The target is a BHLH domain-containing protein from Mesangiospermae.

Target sequence: MSSRRSRSRQQSGTSRITDDQITDLVSKLQQLLPELRNRRSDKVSAAKVLQETCNYIRNLNTEADDLSERLSELLATTDTAQAALIRSLLMQ

Starting binder: MLEELLERLLKIIKLMEEFREAVSEVVENPEDEDEFFEKAEEAVDYYYKEVRKRIRKRFLESEE

Modelled complex:
């Protein structure tokens, strides 16, 4: 019984829906990546887009850490009202 | 120099939010064949949360 029922139903569209969502995600990520956004989408693999996304995000994290440290040091010598405003903007 | 650092940092936060939003739009379907989706979601969500956590720790005044 089980093999007969599952043989037909298993293939009703699940693979294709997953592939379409991956394609849509890859396209959106490619547009956000400076190195890849001007390339033709049919010439860039999903694996390449994934690798570049992870690399870019890691680089952004490193830069954000450096910037936040440097900004924190500058705030120590900044006018109290201005420093409070800047903290408020960052805490949102 | 202060304004430049602030503007760049806010821009980075915005970019990471855009990556996170793009990944979150692929929410409703199964991913049993998809290490790709899991890796992208994991990386983007992890680093966004790390940036936000570090900023809150560094700039929050409510201790003391």
């Amino acid at each position: 019984m089980s093999s007969r029922r599952s043989r037909s139903r298993q293939q009703s569209g699940t693979s294709r829906i997953t592939d379409d969502q991956i394609t849509d995600l890859v396209s959106k990520l490619q547009q956000l990546l400076p190195e890849l956004r001007n390339r033709r989408s049919d010439k860039v693999s999903a694996a390449k887009v994934l690798q570049e996304t992870c690399n870019y995000i890691r680089n952004l994290n490193t830069e954000a850490d450096d910037l936040s440290e440097r900004l924190s040091e500058l705030l120590a010598t900044t006018d109290t009202a201005q420093a409070a405003l800047i903290r408020s903007l960052l805490m949102q | 120099m202060l304004e430049e650092l602030l503007e760049r940092l806010l821009k980075i936060i915005k970019l990471m939010e855009e990556f996170r939003e793009a990944v979150s739009e692929v929410v409703e379907n199964p991913e049993d064949e998809d290490e790709f989706f899991e890796k992208a979601e994991e990386a983007v969500d992890y680093y966004y949360k790390e940036v936000r956590k570090r900023i809150r720790k560094r700039f929050l005044e409510s201790e003391e």

All structures and outcomes here are computed predictions about the interface, and none has been checked by experiment.

The first design makes the replacement F59->V in the binder's second helix and ranks lower than the starting sequence, which remains the reference. The phenylalanine lies against target S68, L71, S72, L75, R87 and L90. Valine keeps only L71 and a backbone hydrogen bond to R87, so in this pose it probably leaves too much of the patch uncovered.

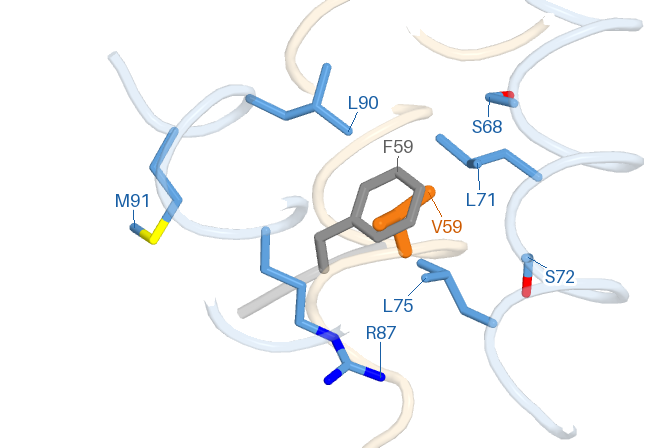
Binder F59->V beside target S68, L71, S72, L75, R87 and L90, with the old side chain gray, the new one orange and the target's residues blue. Dashes in these pictures mark polar contacts in a single prediction; the discussion ignores those that don't recur across predictions.

V51->S, also in the second helix, is expected to enhance affinity. Valine rests against target N61 and A64, whereas serine hydrogen bonds to N61. A small hydroxyl plausibly suits that amide better than a branched hydrocarbon does. This design becomes the reference.

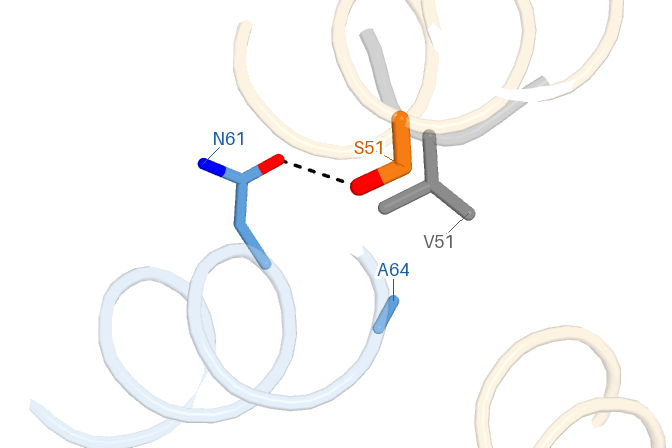
Binder V51->S with target N61 and A64.

With S51 in place, F59->W ranks far lower. Tryptophan keeps phenylalanine's contacts with target L71, S72, L75, R87 and L90, and hydrogen bonds to S68. Those contacts don't explain the drop, though the larger ring may be hard to accommodate.

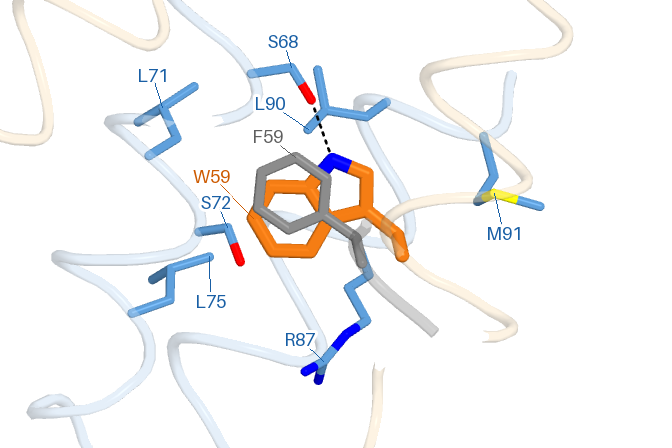
Binder F59->W among target S68, L71, S72, L75, R87 and L90.

The pair A43->I/F59->V is expected to give a much weaker binder. In the second helix, isoleucine 43 touches target C54 just as alanine does. Valine 59 stays with target R87 and L90 but gives up S68, L71, S72 and L75, and binder R58 loses its hydrogen bond to target S68. This design alone can't say which replacement is responsible.

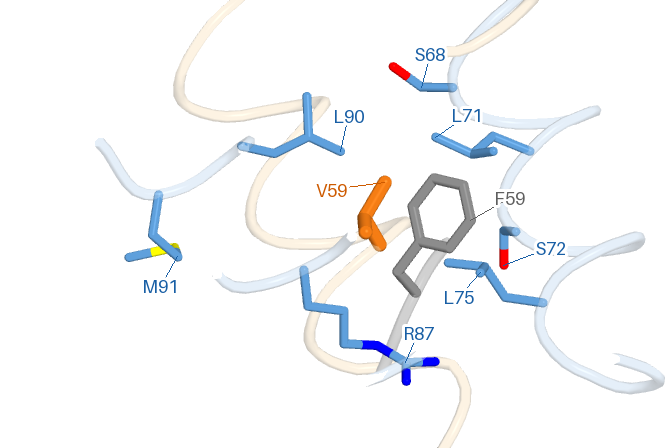
The binder's F59->V replacement, shown with target S68, L71, S72, L75, R87 and L90.

L10->K/V26->Y ranks lower than the reference. Binder L10, in the first helix, only grazes target L90, and lysine finds no lasting partner. In the binder's loop, V26 touches target L25, while tyrosine also reaches Q21 and hydrogen bonds to D24. The added contacts don't translate into a better design, and the two replacements can't be judged separately.

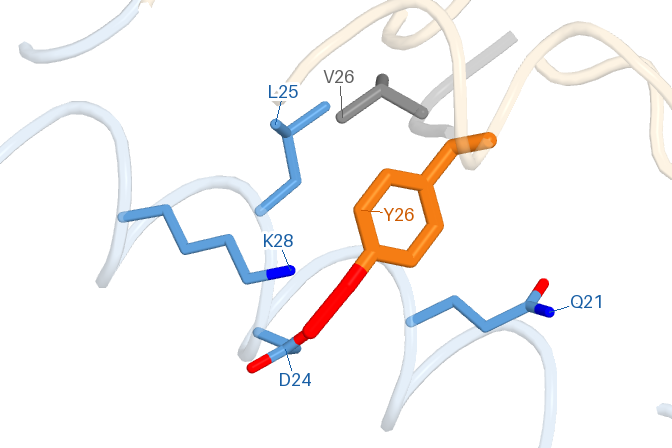
Binder V26->Y near target Q21, D24, L25 and K28.

R54->L, in the second helix, is expected to reduce affinity sharply. Arginine forms a salt bridge with target D65. Leucine still touches that aspartate but offers its carboxylate neither a charge nor a hydrogen bond, which is the likely cost.

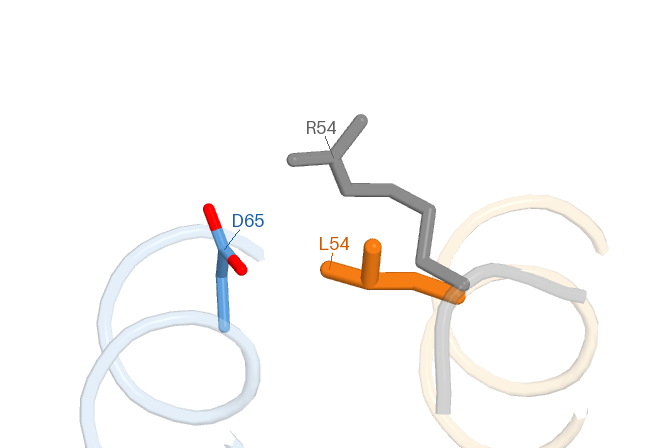
Binder R54->L at target D65, with the old binder laid onto the new pose.

M16->Q, in the first helix, is expected to make a weaker binder. Methionine lies across target I57, L60 and N61. Glutamine keeps L60 and hydrogen bonds to N61, but loses I57, and the bond from binder S51 to target N61 disappears too. An amide seems a poor substitute for a flexible nonpolar chain here.

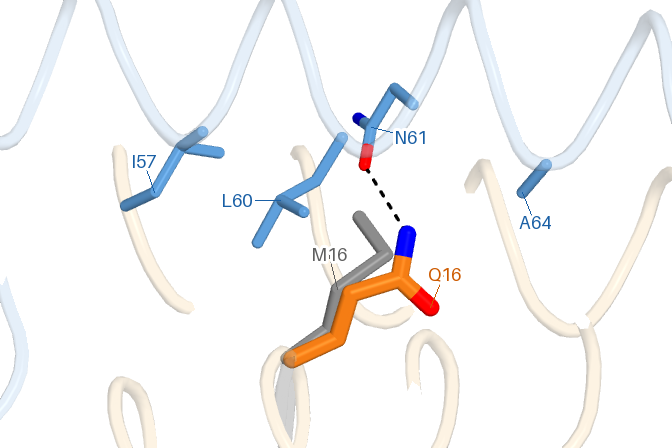
Binder M16->Q with target I57, L60, N61 and A64.

F59->V by itself, now on the S51 reference, ranks higher and is carried forward. Valine leaves target S68, L71, S72 and L75, keeps R87 and L90, and adds M91, while binder S62 comes against target S72. The same replacement ranks lower when binder position 51 is valine, so its effect depends on the background, perhaps through how the second helix settles. This design also differs from A43->I/F59->V only at position 43, which points to isoleucine as that pair's problem, possibly through crowding at target C54.

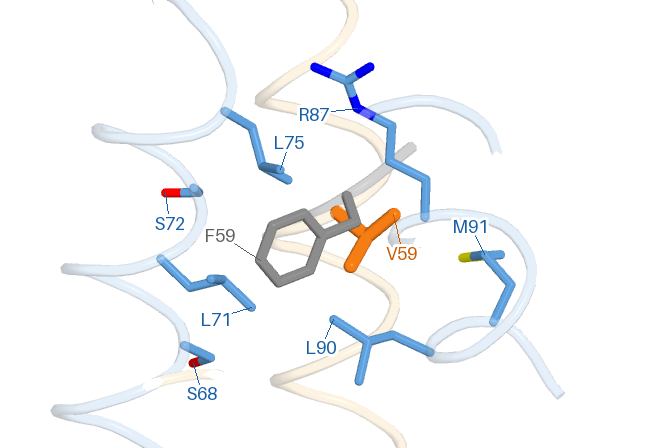
Binder F59->V with target S68, L71, S72, L75, R87, L90 and M91.

Against this new reference, M16->N/R56->V ranks far lower. Binder M16 normally covers target I57, L60 and N61, and R56, in the second helix, hydrogen bonds to the backbone of target M91 and Q92. The variant can't be placed reliably, so its contacts are unknown. Asparagine is short and polar, and valine's side chain can't hydrogen bond, so either could contribute.

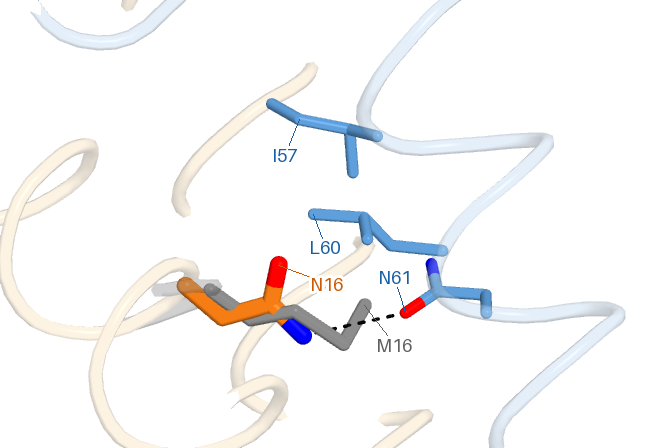
Binder M16->N shown with target I57, L60 and N61.

S62->I, near the binder's C terminus, is expected to reduce affinity. Serine touches target S72 and makes both side-chain and backbone hydrogen bonds with R87. Isoleucine loses these and merely brushes target M91, suggesting that the small polar residue helps hold down this end of the helix.

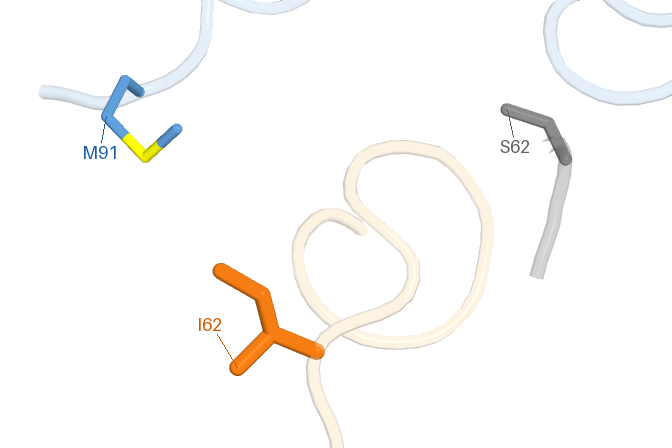
Binder S62->I near target M91, with the old binder superimposed on the new pose.

A much weaker binder is expected from F19->A/R58->F. In the reference, F19 of the first helix sits among target L29, L32, L33, T53, Y56 and I57. R58 of the second helix forms a salt bridge with target D65 and a hydrogen bond with S68. No trustworthy pose emerges for the variant. Emptying a hydrophobic pocket and removing a charge pair could each hurt, but their shares are unknown.

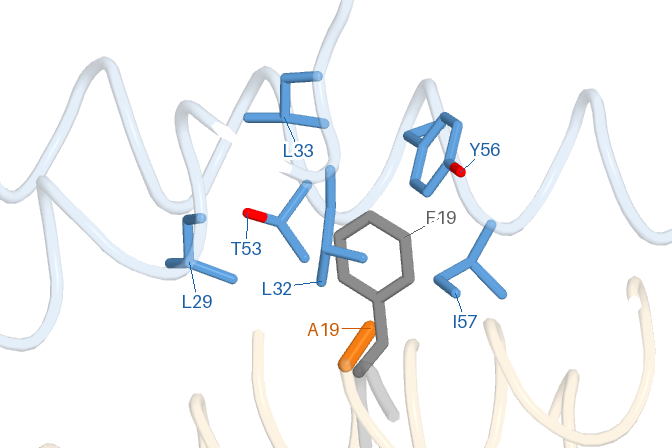
Binder F19->A with target L29, L32, L33, T53, Y56 and I57.

L5->Q, early in the first helix, ranks far lower. Leucine contacts target R70 and L71, and glutamine keeps both and adds L67, although binder L2 loses target L71. Since the position stays in contact, the likelier explanation is chemical: a polar amide now sits between target leucines with no hydrogen bond to the target to compensate.

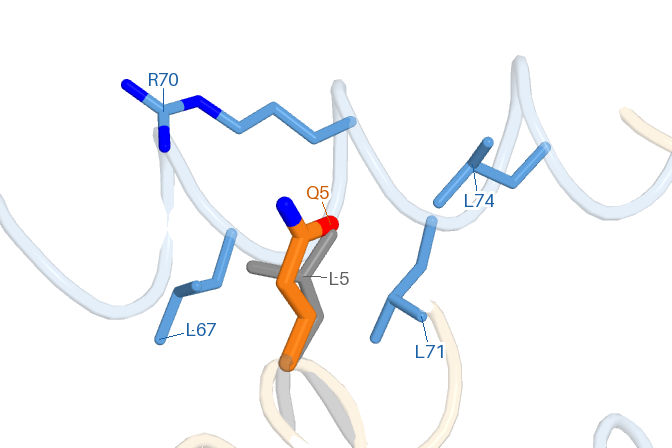
Binder L5->Q beside target L67, R70, L71 and L74.

L15->K is expected to reduce affinity greatly. This first-helix leucine has only marginal contact with target Y56 and L60, and lysine lies against both more fully. Bringing a charge to that nonpolar surface may be the penalty. Elsewhere, binder V23 loses target L29 and binder A43 loses target C54.

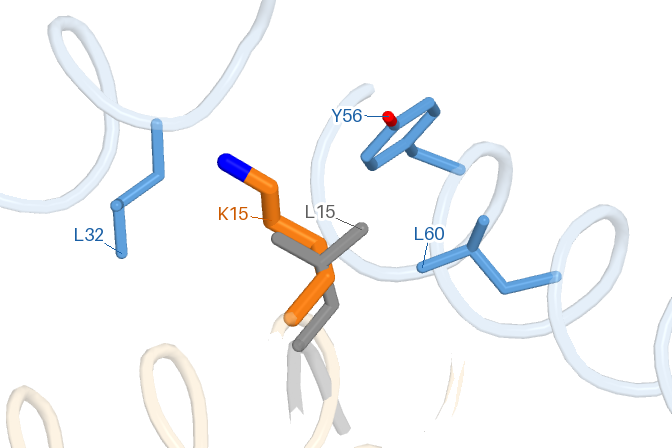
Binder L15->K with target L32, Y56 and L60.

The neighboring replacements L15->F/M16->S together rank far lower. In the reference, L15 skims target Y56 and L60, and M16 covers target I57, L60 and N61. The variant's placement is too uncertain to read contacts from. Losing methionine's nonpolar reach would fit the M16->Q result, though the added ring could matter as well.

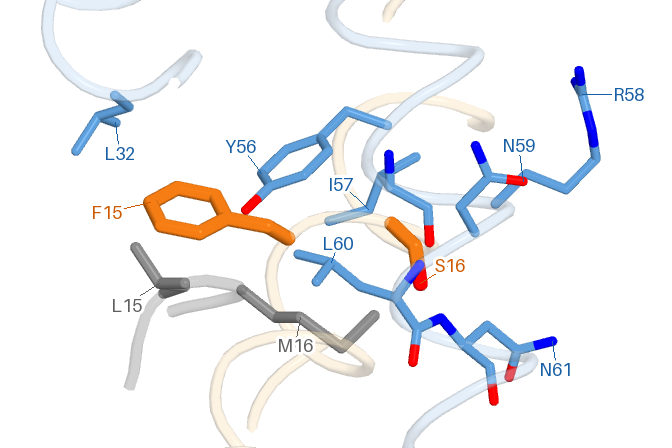
Binder L15->F/M16->S laid onto the earlier design's pose, near target L32, Y56, I57, L60 and N61.

V23->L/E25->Q, at the end of the first helix, is expected to make a stronger binder and becomes the reference. Leucine keeps valine's contact with target L29 and extends to L25. Binder E25 has a salt bridge with target K28 but also sits near the negative D24, and glutamine engages neither consistently. Better hydrophobic coverage, relief of repulsion or both could account for the gain.

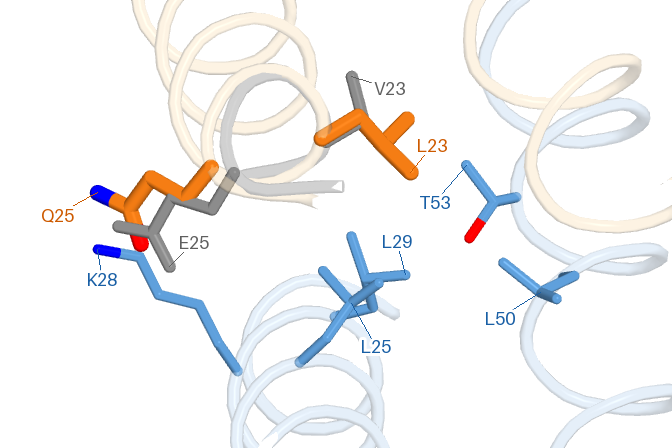
Binder V23->L/E25->Q with target L25, K28, L29, L50 and T53.

Y47->N, in the middle of the second helix, ranks far below that reference. Tyrosine spans target I57, R58 and N61. Asparagine keeps I57 and hydrogen bonds to N61 but loses R58, and farther along, binder I55 and V59 lose target L90 and M91 respectively. The ring's broad surface appears to be worth more than the new bond.

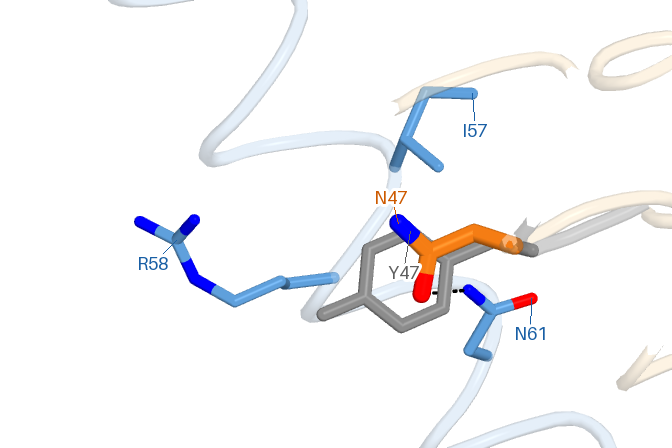
Binder Y47->N against target I57, R58 and N61.

L2->I leaves predicted affinity about unchanged, so the reference keeps its leucine. At the start of the first helix, both side chains reach target L71, L74, T78 and I86, and isoleucine adds L75. This patch seems to accept either shape of aliphatic side chain.

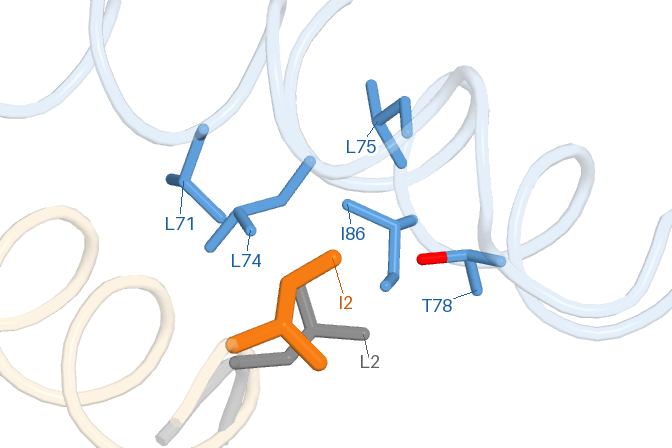
Binder L2->I among target L71, L74, L75, T78 and I86.

Repeated on the current reference, M16->Q is expected to give a much weaker binder. Methionine's packing against target I57, L60 and N61 gives way to just a hydrogen bond with N61, and binder Y47 loses target I57 and R58. As before, a polar bond apparently can't make up for lost nonpolar contact at this position.

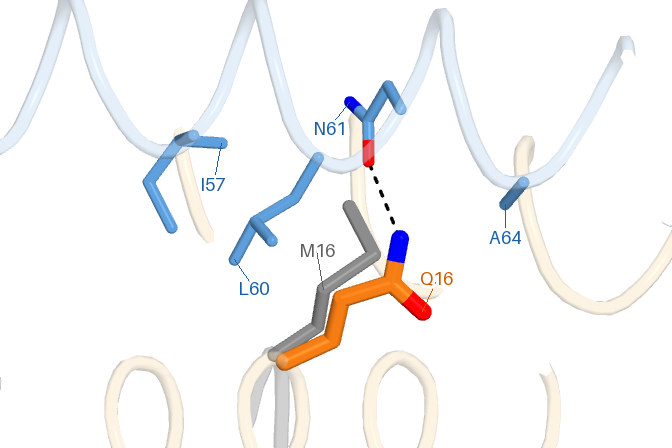
Binder M16->Q next to target I57, L60, N61 and A64.

R8->I/E18->D, both in the first helix, ranks far lower. Binder R8 lies along target E63 and L67 and forms a salt bridge with that glutamate, while binder E18 leans on target L32. The prediction yields no dependable arrangement for the variant. Isoleucine can't form the bridge and aspartate has less reach, but neither is tested alone.

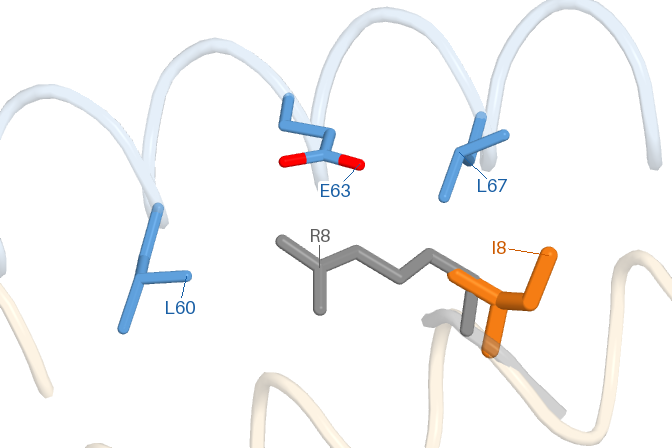
Binder R8->I shown with target L60, E63 and L67.

The best design overall carries V23->L/E25->Q/V51->S/F59->V. It ranks far higher than the start, and its interface is predicted with confidence.

Its sequence: MLEELLERLLKIIKLMEEFREALSQVVENPEDEDEFFEKAEEAVDYYYKESRKRIRKRVLESEE

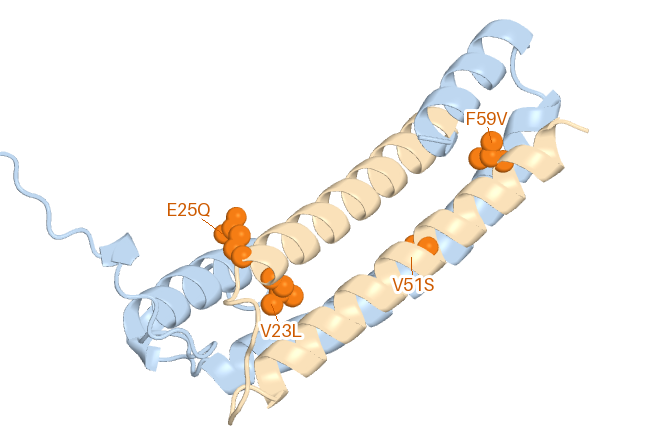
The whole final complex, with the target pale blue, the binder pale orange and the side chains that differ from the start as orange spheres.

For this target, the predictions favor a long nonpolar face on the binder's first helix, built from L2, L5, L6, L9, I12, M16, F19 and L23. Position 2 accepts leucine or isoleucine, whereas glutamine at 5 or 16 and lysine at the adjoining position 15 are disfavored. The case for an aromatic at 19, and for leucine at 23 with a neutral residue at 25, rests on contacts and paired replacements. L6, L9 and I12 are supported by contacts alone.

On the binder's second helix, the predictions favor a small residue at 43, a broad ring at 47, serine at 51 facing target N61, arginine at 54 facing target D65, and serine at 62 facing target R87. Binder R8, R56 and R58 also make modelled salt bridges or hydrogen bonds that look worth keeping, though none is tested separately. Position 59 depends on context: valine ranks above phenylalanine with S51 and below it with V51, and tryptophan ranks far lower alongside S51.

The main things to avoid are trading nonpolar packing at binder positions 16 or 47 for a hydrogen bond, and replacing the polar side chains at 54 or 62 with hydrocarbon. Extra contact alone does not reliably raise predicted affinity, so check that each side chain's chemistry matches the target surface it meets.